# Side-chain preferences of a nanobody designed against a Herbaspirillum DUF3892 protein

The target was a DUF3892 domain-containing protein from Herbaspirillum: MPIIRVITAVNYNKQGNVQYVRWGLANTDTNRWMAAPSESHVIHVLEALKYGEEVWTVFADGDKIVPGPRVQAVKLRPGLKTIALQHPEGEEPAHTLERMAVF

The starting binder was a nanobody (VHH): QVQLVETGGGLVQAGGSLRLSCAASGSTFSAYNMGWFRQAPGKEREFVATINALNGRTYYADSVKGRFTISRDNGKNMVYLQMHSLKPEDTAIYYCAAKEMPLDYDAPGDEYWGQGTQVTVSS

Folding the sequences together gives this model.
């Protein structure tokens, strides 16, 4: 429970879909990385979600980071999944996938 | 820098309820884990409850589980501690605390404390 995965940046393929993420393991009690962010193929994020792991995002706000939405798996087509950010219904979201840091 | 001011303390009968409030001013409030701690005379300060900035999950000390609820309102820069079924052993000065969420491997974020508010539970 006190350990979650946090995506800090995304990398897009030529089709405009997320291919890689930069993410780490965070301890929410100490506000420290348990494992520093590193780059992984998006399939590893999907696998973590499949096994019930929490995956969250953060966004830059000047020289600070701020919390972003939770990540979920979505289908692109049968047999192929990608990630999307969860947004509250009825409000225009400020922190969207397209606004995440890119590497 | 964050400034924290607690309110809502007072004298209450055992079995009663009380709601503490913590007003935060300064930096971006949403980036802080918020918590309540308490200190009884002659004892060390002890953890009561936290609410995580990143995923919103709450944690409670075993002594208060089921009786206390922490919540936050990022729009108003407020943190609350709703206390029910109060016992004399809940008597303490209650402190609001904020801890920045830096997600830094080597260093913790900045930590800020309020002045405290007294809660006294009579038998």
């Amino acid at each position: 429970m006190p350990i979650i995965r946090v995506i800090t940046a995304v990398n897009y393929n030529k089709q405009g879909n997320v291919q890689y993420v930069r993410w780490g393991l965070a301890n929410t009690d100490t506000n420290r990385w348990m494992a520093a962010p590193s780059e992984s193929h998006v399939i590893h994020v999907l696998e973590a979600l499949k096994y019930g792991e929490e995956v969250w995002t953060v966004f830059a706000d000047g020289d600070k980071i701020v919390p972003g939405p939770r990540v979920q798996a979505v289908k692109l087509r049968p047999g192929l999944k990608t990630i999307a950010l969860q947004h509250p219904e009825g409000e225009e979201p400020a922190h969207t996938l397209e606004r995440m840091a890119v590497f | 820098q964050v400034q924290l001011v607690e309110t809502g303390g007072g004298l209450v009968q055992a079995g009663g309820s009380l709601r503490l409030s913590c007003a935060a001013s300064g930096s971006t409030f949403s980036a802080y884990n918020m918590g309540w701690f308490r200190q009884a005379p002659g004892k060390e300060r002890e953890f009561v409850a936290t609410i995580n900035a990143l995923n919103g999950r709450t944690y409670y000390a075993d002594s208060v589980k089921g009786r206390f609820t922490i919540s936050r309102d990022n729009g108003k820069n407020m943190v609350y501690l709703q206390m029910h079924s109060l016992k004399p052993e809940d008597t303490a000065i209650y402190y609001c605390a904020a801890k920045e969420m830096p997600l830094d491997y080597d260093a913790p974020g900045d930590e800020y404390w309020g002045q405290g508010t007294q809660v006294t539970v009579s038998s």

The site on the target combined a hydrophobic strand segment (I65, V66, P67), a patch around I4 and W56, and a polar stretch from T28 to R32 leading into W33. Target E54 and K64 offered further charges. The binder engaged this surface mainly through its CDR2 and CDR3 loops.

Numbering is sequential along each chain and follows no antibody scheme. All structures and outcomes were computed, not measured.

## 1. A31I and N55A

Binder A31, in CDR1, grazed target I65, V66 and P67, while binder N55, in CDR2, hydrogen-bonded to target E54 and rested against W56. In silico, A31I with N55A raised affinity, and this candidate became the incumbent, the design carried forward. The isoleucine packed against target V66, and the alanine against I4 and W56. A small nonpolar residue may have suited that patch better than an amide, although neither mutation was tested alone.

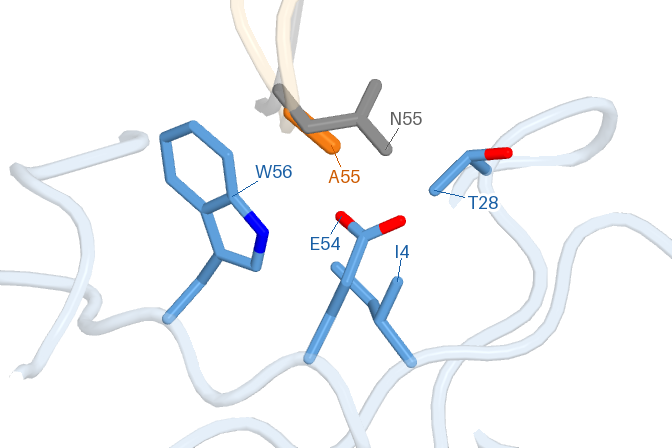
N55A beside target I4, T28, E54 and W56, with the old side chain gray, the new one orange and target residues blue. The close-ups each come from a single predicted structure, whose polar contacts are dashed; the description keeps to bonds found in a majority of the models.

## 2. A53I and R57N

In CDR2, binder A53 brushed target P67, and binder R57 lay against target T28 and formed a salt bridge with E54. Relative to the incumbent, the pair was predicted to be far worse. No reliable binding mode emerged. Crowding at position 53, loss of the charge pair, or both could have been responsible.

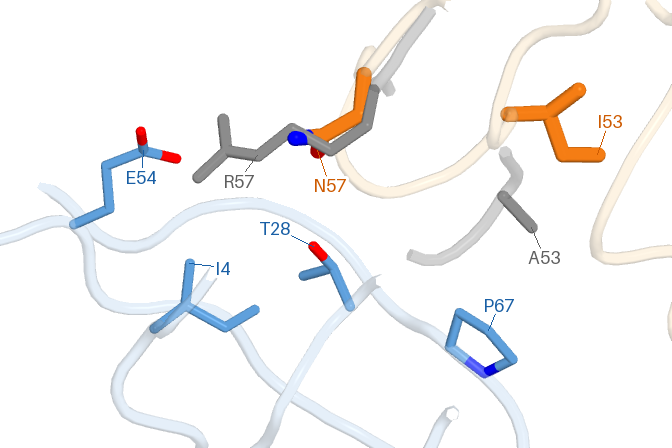
R57N and A53I overlaid on the incumbent's pose, with target I4, T28, E54 and P67.

## 3. Y105F

Binder Y105, in CDR3, had no persistent target contact. When phenylalanine replaced it, predicted affinity rose, giving a new incumbent. F105 likewise found no lasting partner. Binder N52 gained a hydrogen bond to target D29, while binder L103 and D104 lost their packing against target W33. The contacts did not explain why removing the hydroxyl helped.

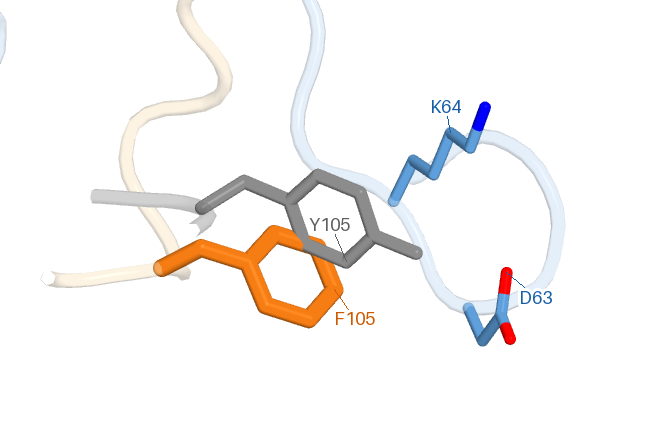
Y105F with target D63 and K64.

## 4. M101F and G109P

In CDR3, binder M101 touched target T30 and made a backbone hydrogen bond to N31, whereas binder G109 had no regular partner. Computationally, the two mutations lowered affinity sharply. The binder could not be placed with confidence. Proline may have restricted a backbone that needed glycine's flexibility, but its effect was not isolated.

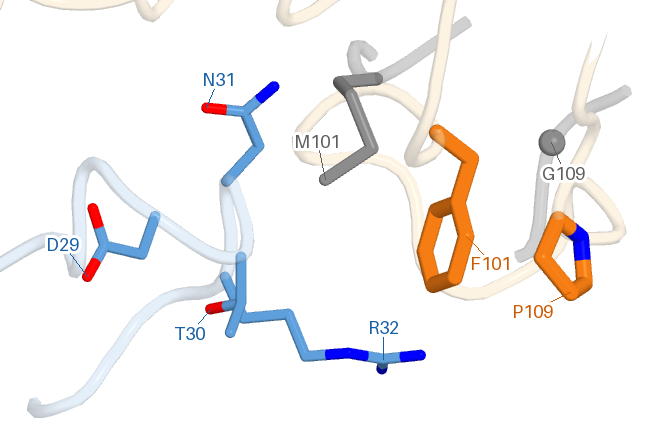
M101F and G109P with target D29, T30, N31 and R32.

## 5. S30N, Y59W, L103D and D104E

Binder S30 contacted target P67, and binder Y59 packed against and hydrogen-bonded to target D29. Binder L103 lay on target N31 and I65, the latter also grazed by binder D104. Against the incumbent, this candidate was computed to be much worse. It had no dependable pose. Placing a carboxylate beside hydrophobic I65 was one plausible cost among several.

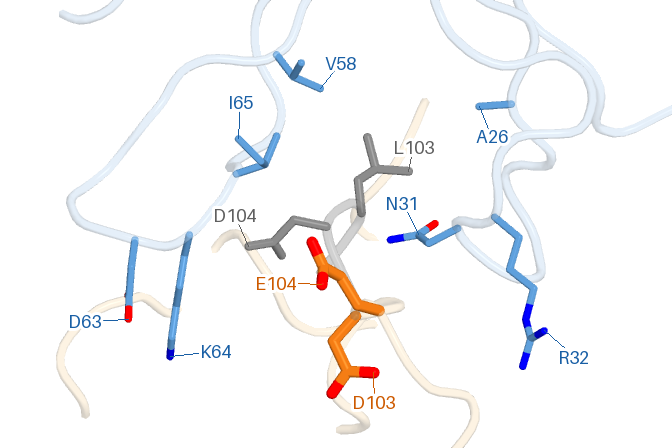
L103D and D104E overlaid on the incumbent's pose, with target residues including N31, R32, K64 and I65.

## 6. Y59V and E100L

Binder Y59 engaged target D29 through packing and a hydrogen bond, and binder E100 formed a salt bridge with target K64. With valine and leucine in their places, predicted affinity fell steeply. No convincing complex was obtained, perhaps because neither aliphatic side chain could supply the polar interaction it replaced.

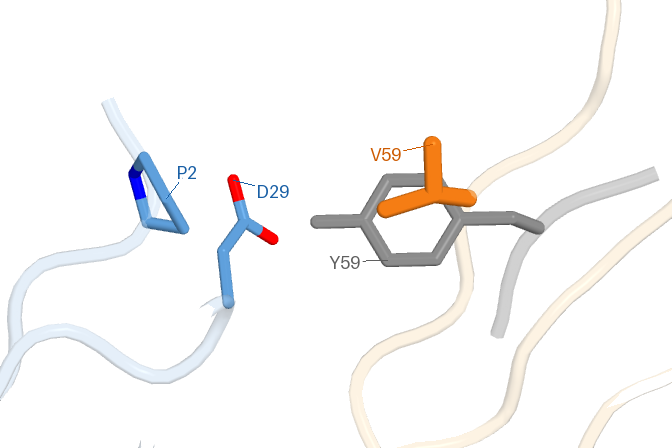
Y59V with target P2 and D29.

## 7. N33D

Binder N33, in CDR1, made only marginal contact with target D29. In silico, N33D lowered affinity. The aspartate merely brushed target N31, binder N52 lost its hydrogen bond to target D29, and binder Y59 lost its packing there. Repulsion between the two aspartates may have unsettled the interface in this sequence background.

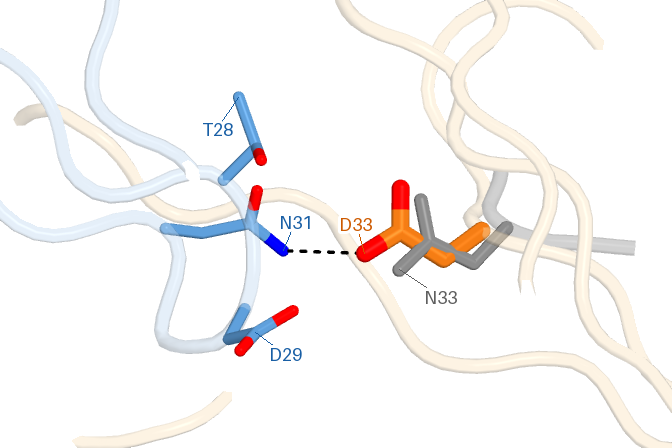
N33D with target T28, D29 and N31.

## 8. A53Y and E100Y

Binder A53 just reached target P67, while binder E100 paired with target K64. The double tyrosine candidate was predicted to be far worse than the incumbent. Its placement was uncertain. Excess bulk at position 53 and removal of the salt bridge were both credible causes.

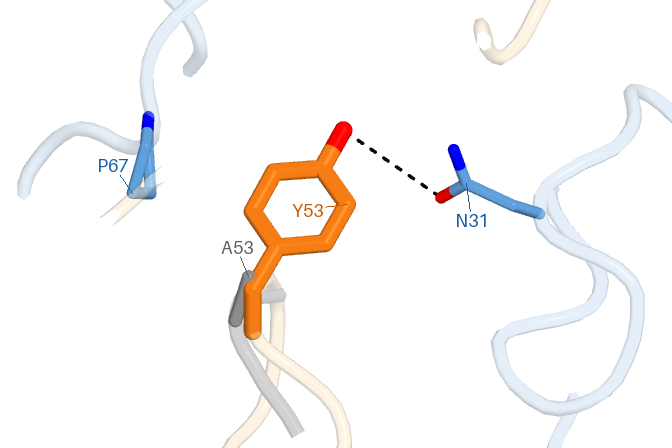
A53Y with target N31 and P67.

## 9. I31A, N33D, M101F and P102T

Binder I31 packed against target K64 and V66, and binder M101 engaged target T30 and N31. Binder N33 and P102 grazed target D29 and N31, respectively. When all four mutations were introduced, predicted affinity rose, and the candidate became the incumbent.

F101 lay across target N31, I65 and P67, and D33 hydrogen-bonded to target N31. The restored A31 touched target V66, while T102 remained peripheral. Binder A53 and L54 also settled against target P67. The aromatic ring probably suited the hydrophobic strand, though no single mutation could be credited. N33D and M101F had each appeared in a rejected candidate, suggesting that their context mattered.

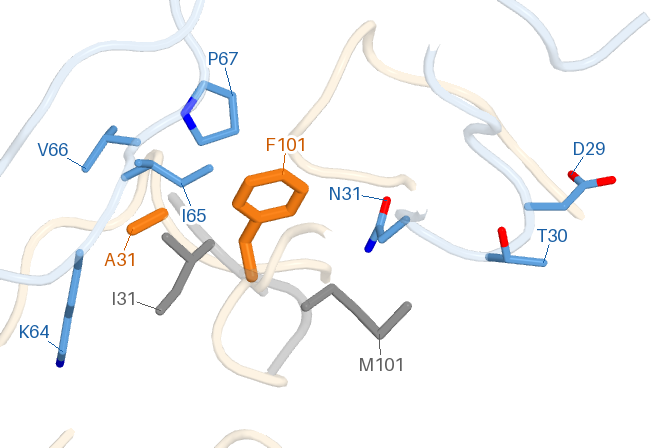
M101F and I31A with target D29 to N31 and K64 to P67.

## 10. F101R

Binder F101 covered target N31, I65 and P67. In the models, F101R greatly reduced affinity. Arginine retained only the N31 contact, and the salt bridge from binder D104 to target R32 disappeared. A new hydrogen bond between binder T28 and target D61 evidently did not compensate. A charged, flexible side chain seemed a poor match for this nonpolar surface.

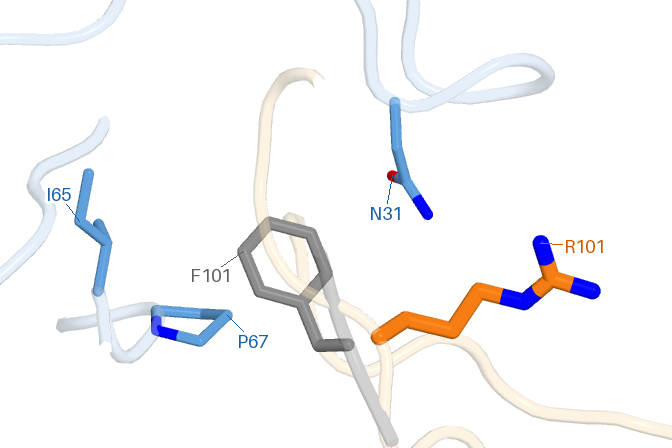
F101R with target N31, I65 and P67.

## 11. A53M

Binder A53 now sat against target P67. Compared with the incumbent, A53M was predicted to be much worse. Methionine kept that contact, but binder D104 lost its backbone hydrogen bond to target N31, its salt bridge with R32 and its packing on W33. The longer side chain may have shifted the binder, at a cost that added packing by its F101 could not repay.

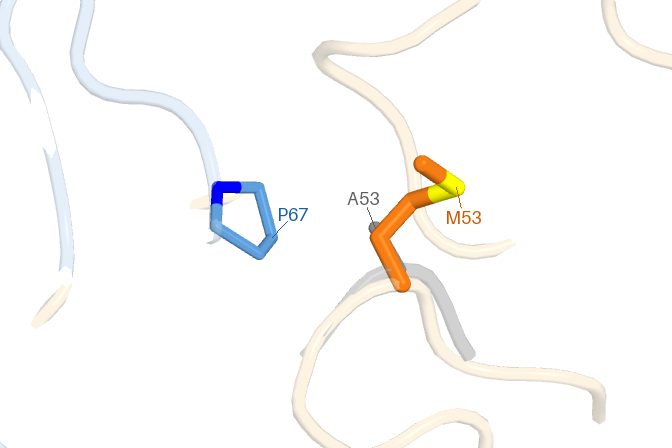
A53M with target P67.

## 12. A53I

The same alanine, resting on target P67, was next replaced by isoleucine alone. With this mutation in the binder, computed affinity dropped sharply. I53 still touched P67, but binder L54 and F101 no longer did. As with methionine, extra volume appeared to disrupt contacts made by other residues.

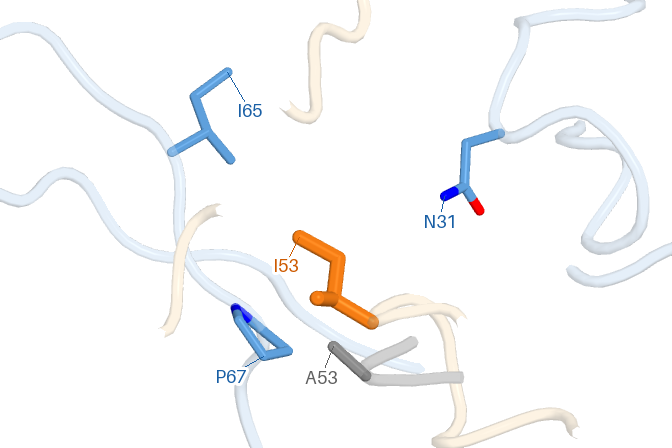
A53I with target N31, I65 and P67.

## 13. N52R and A55P

Binder N52 hydrogen-bonded to the backbone of target T28, and binder A55 rested on target W56. In silico, the pair weakened binding. Arginine bonded instead to the backbone of target D29, and proline contacted T28 and W56. Binder L54 and R57 lost their packing on target T28, possibly displaced by proline, although the two mutations were not separated.

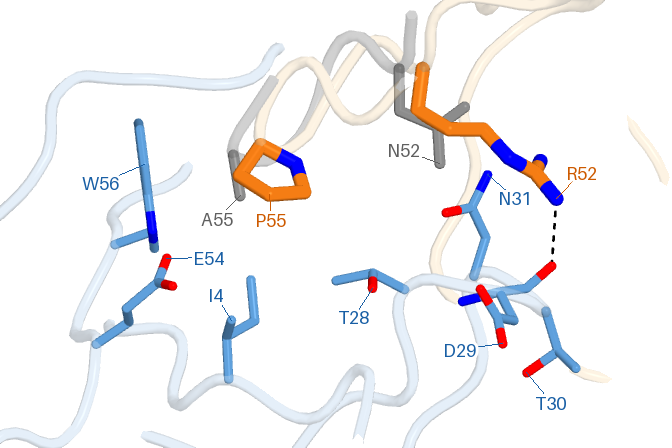
A55P and N52R with target residues including T28, D29 and W56.

## 14. A55V

Binder A55 presented its methyl group to target W56. Set against the incumbent, A55V was computed to be far worse. Valine reached target T28 as well as W56, and binder L54 and R57 again lost T28. The branched side chain apparently occupied space that its neighbours used more productively.

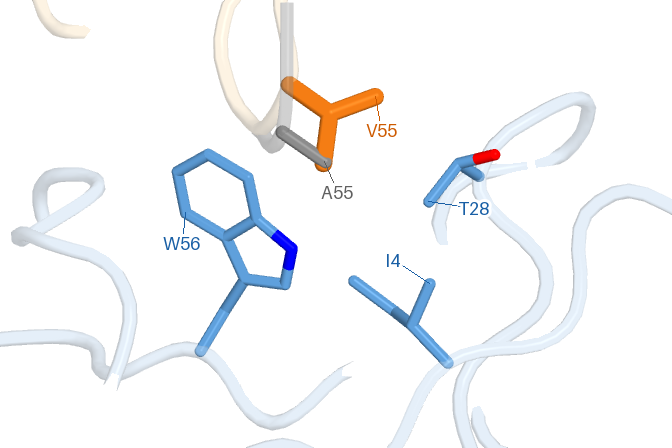
A55V with target I4, T28 and W56.

## 15. N52K

Binder N52 still hydrogen-bonded to the backbone of target T28. When lysine was put there, predicted affinity rose, and this candidate became the incumbent. K52 packed against target D29 and bonded to its backbone. Binder Y59 gained packing on target P2 and T28, plus a hydrogen bond to T28. Lysine's reach and positive charge may have suited this acidic loop, although no salt bridge was seen.

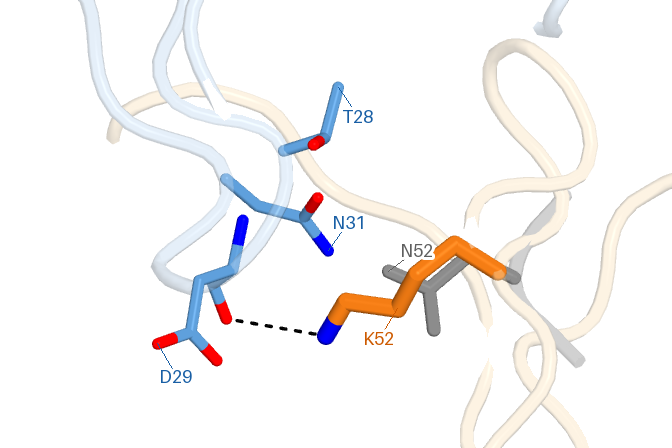
N52K with target T28, D29 and N31.

## 16. K52N, A55N, F101M and T102P

These mutations restored four starting residues. Beforehand, binder K52 engaged target D29, binder A55 touched target W56, and binder F101 spanned target I65 to P67 and N31, which binder T102 also grazed. Computationally, the reversions lowered affinity greatly.

N52 hydrogen-bonded to target T28 and N31, and N55 to target E54, but binder R57 lost its salt bridge to E54. Methionine reached only target N31 and P67. The added hydrogen bonds seemingly could not replace the charge pair and hydrophobic coverage.

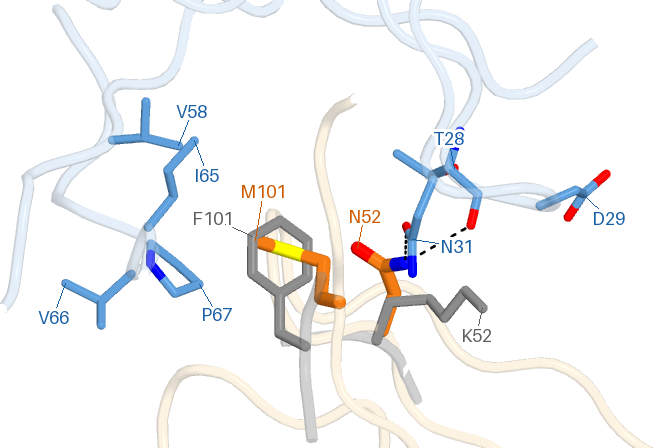
F101M and K52N with target T28, D29, N31, V58 and I65 to P67.

## 17. A55G

In the incumbent, binder A55 packed against target W56. By comparison, A55G was predicted to be worse. Glycine only skimmed target I4, E54 and W56, and binder K52 moved from target D29 to the T28 backbone. Removing the methyl group probably sacrificed packing and loosened CDR2.

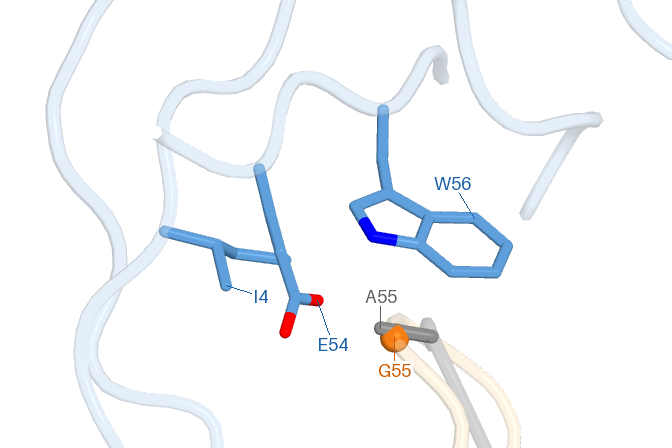
A55G with target I4, E54 and W56.

## What the predictions favored

The best design overall was candidate 15: QVQLVETGGGLVQAGGSLRLSCAASGSTFSAYDMGWFRQAPGKEREFVATIKALAGRTYYADSVKGRFTISRDNGKNMVYLQMHSLKPEDTAIYYCAAKEFTLDFDAPGDEYWGQGTQVTVSS

It differed from the start by N33D, N52K, N55A, M101F, P102T and Y105F. It was predicted to bind far better than the starting design, with moderate confidence in the modelled interface.

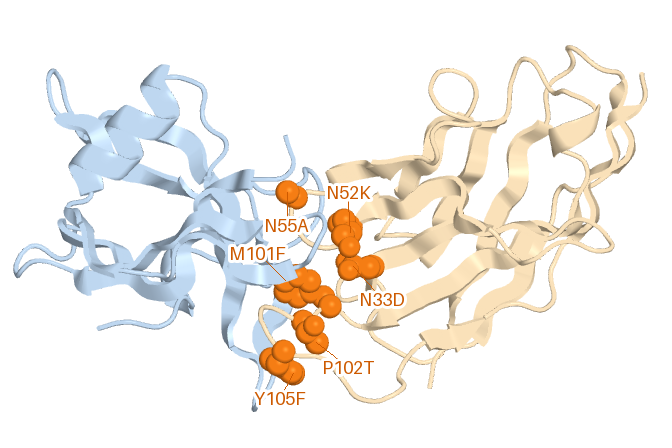
The final complex, with the target pale blue, the binder pale orange and side chains that differ from the start as orange spheres.

In CDR3, the predictions favored phenylalanine at 101 over target I65 to P67, with leucine at 103 against target N31 to W33. Acidic binder residues E100 and D104 paired with target K64 and R32. In CDR2, they favored lysine at 52 beside target D29 and alanine at 53 and 55, facing target P67 and W56. Binder L54 supplied nonpolar packing, R57 paired with target E54, and Y59 hydrogen-bonded to target T28 and D29.

Support for individual residues varied. Binder L54 was never mutated, and positions 57, 59, 100, 103 and 104 changed only in combinations. Phenylalanine was preferred at 105 without direct contact, and binder D33, which bonded to target N31, was accepted only alongside other mutations.

The predictions disfavored larger side chains at binder positions 53 and 55, glycine at 55, arginine at 101, and combinations that removed the salt bridges to target E54 or K64.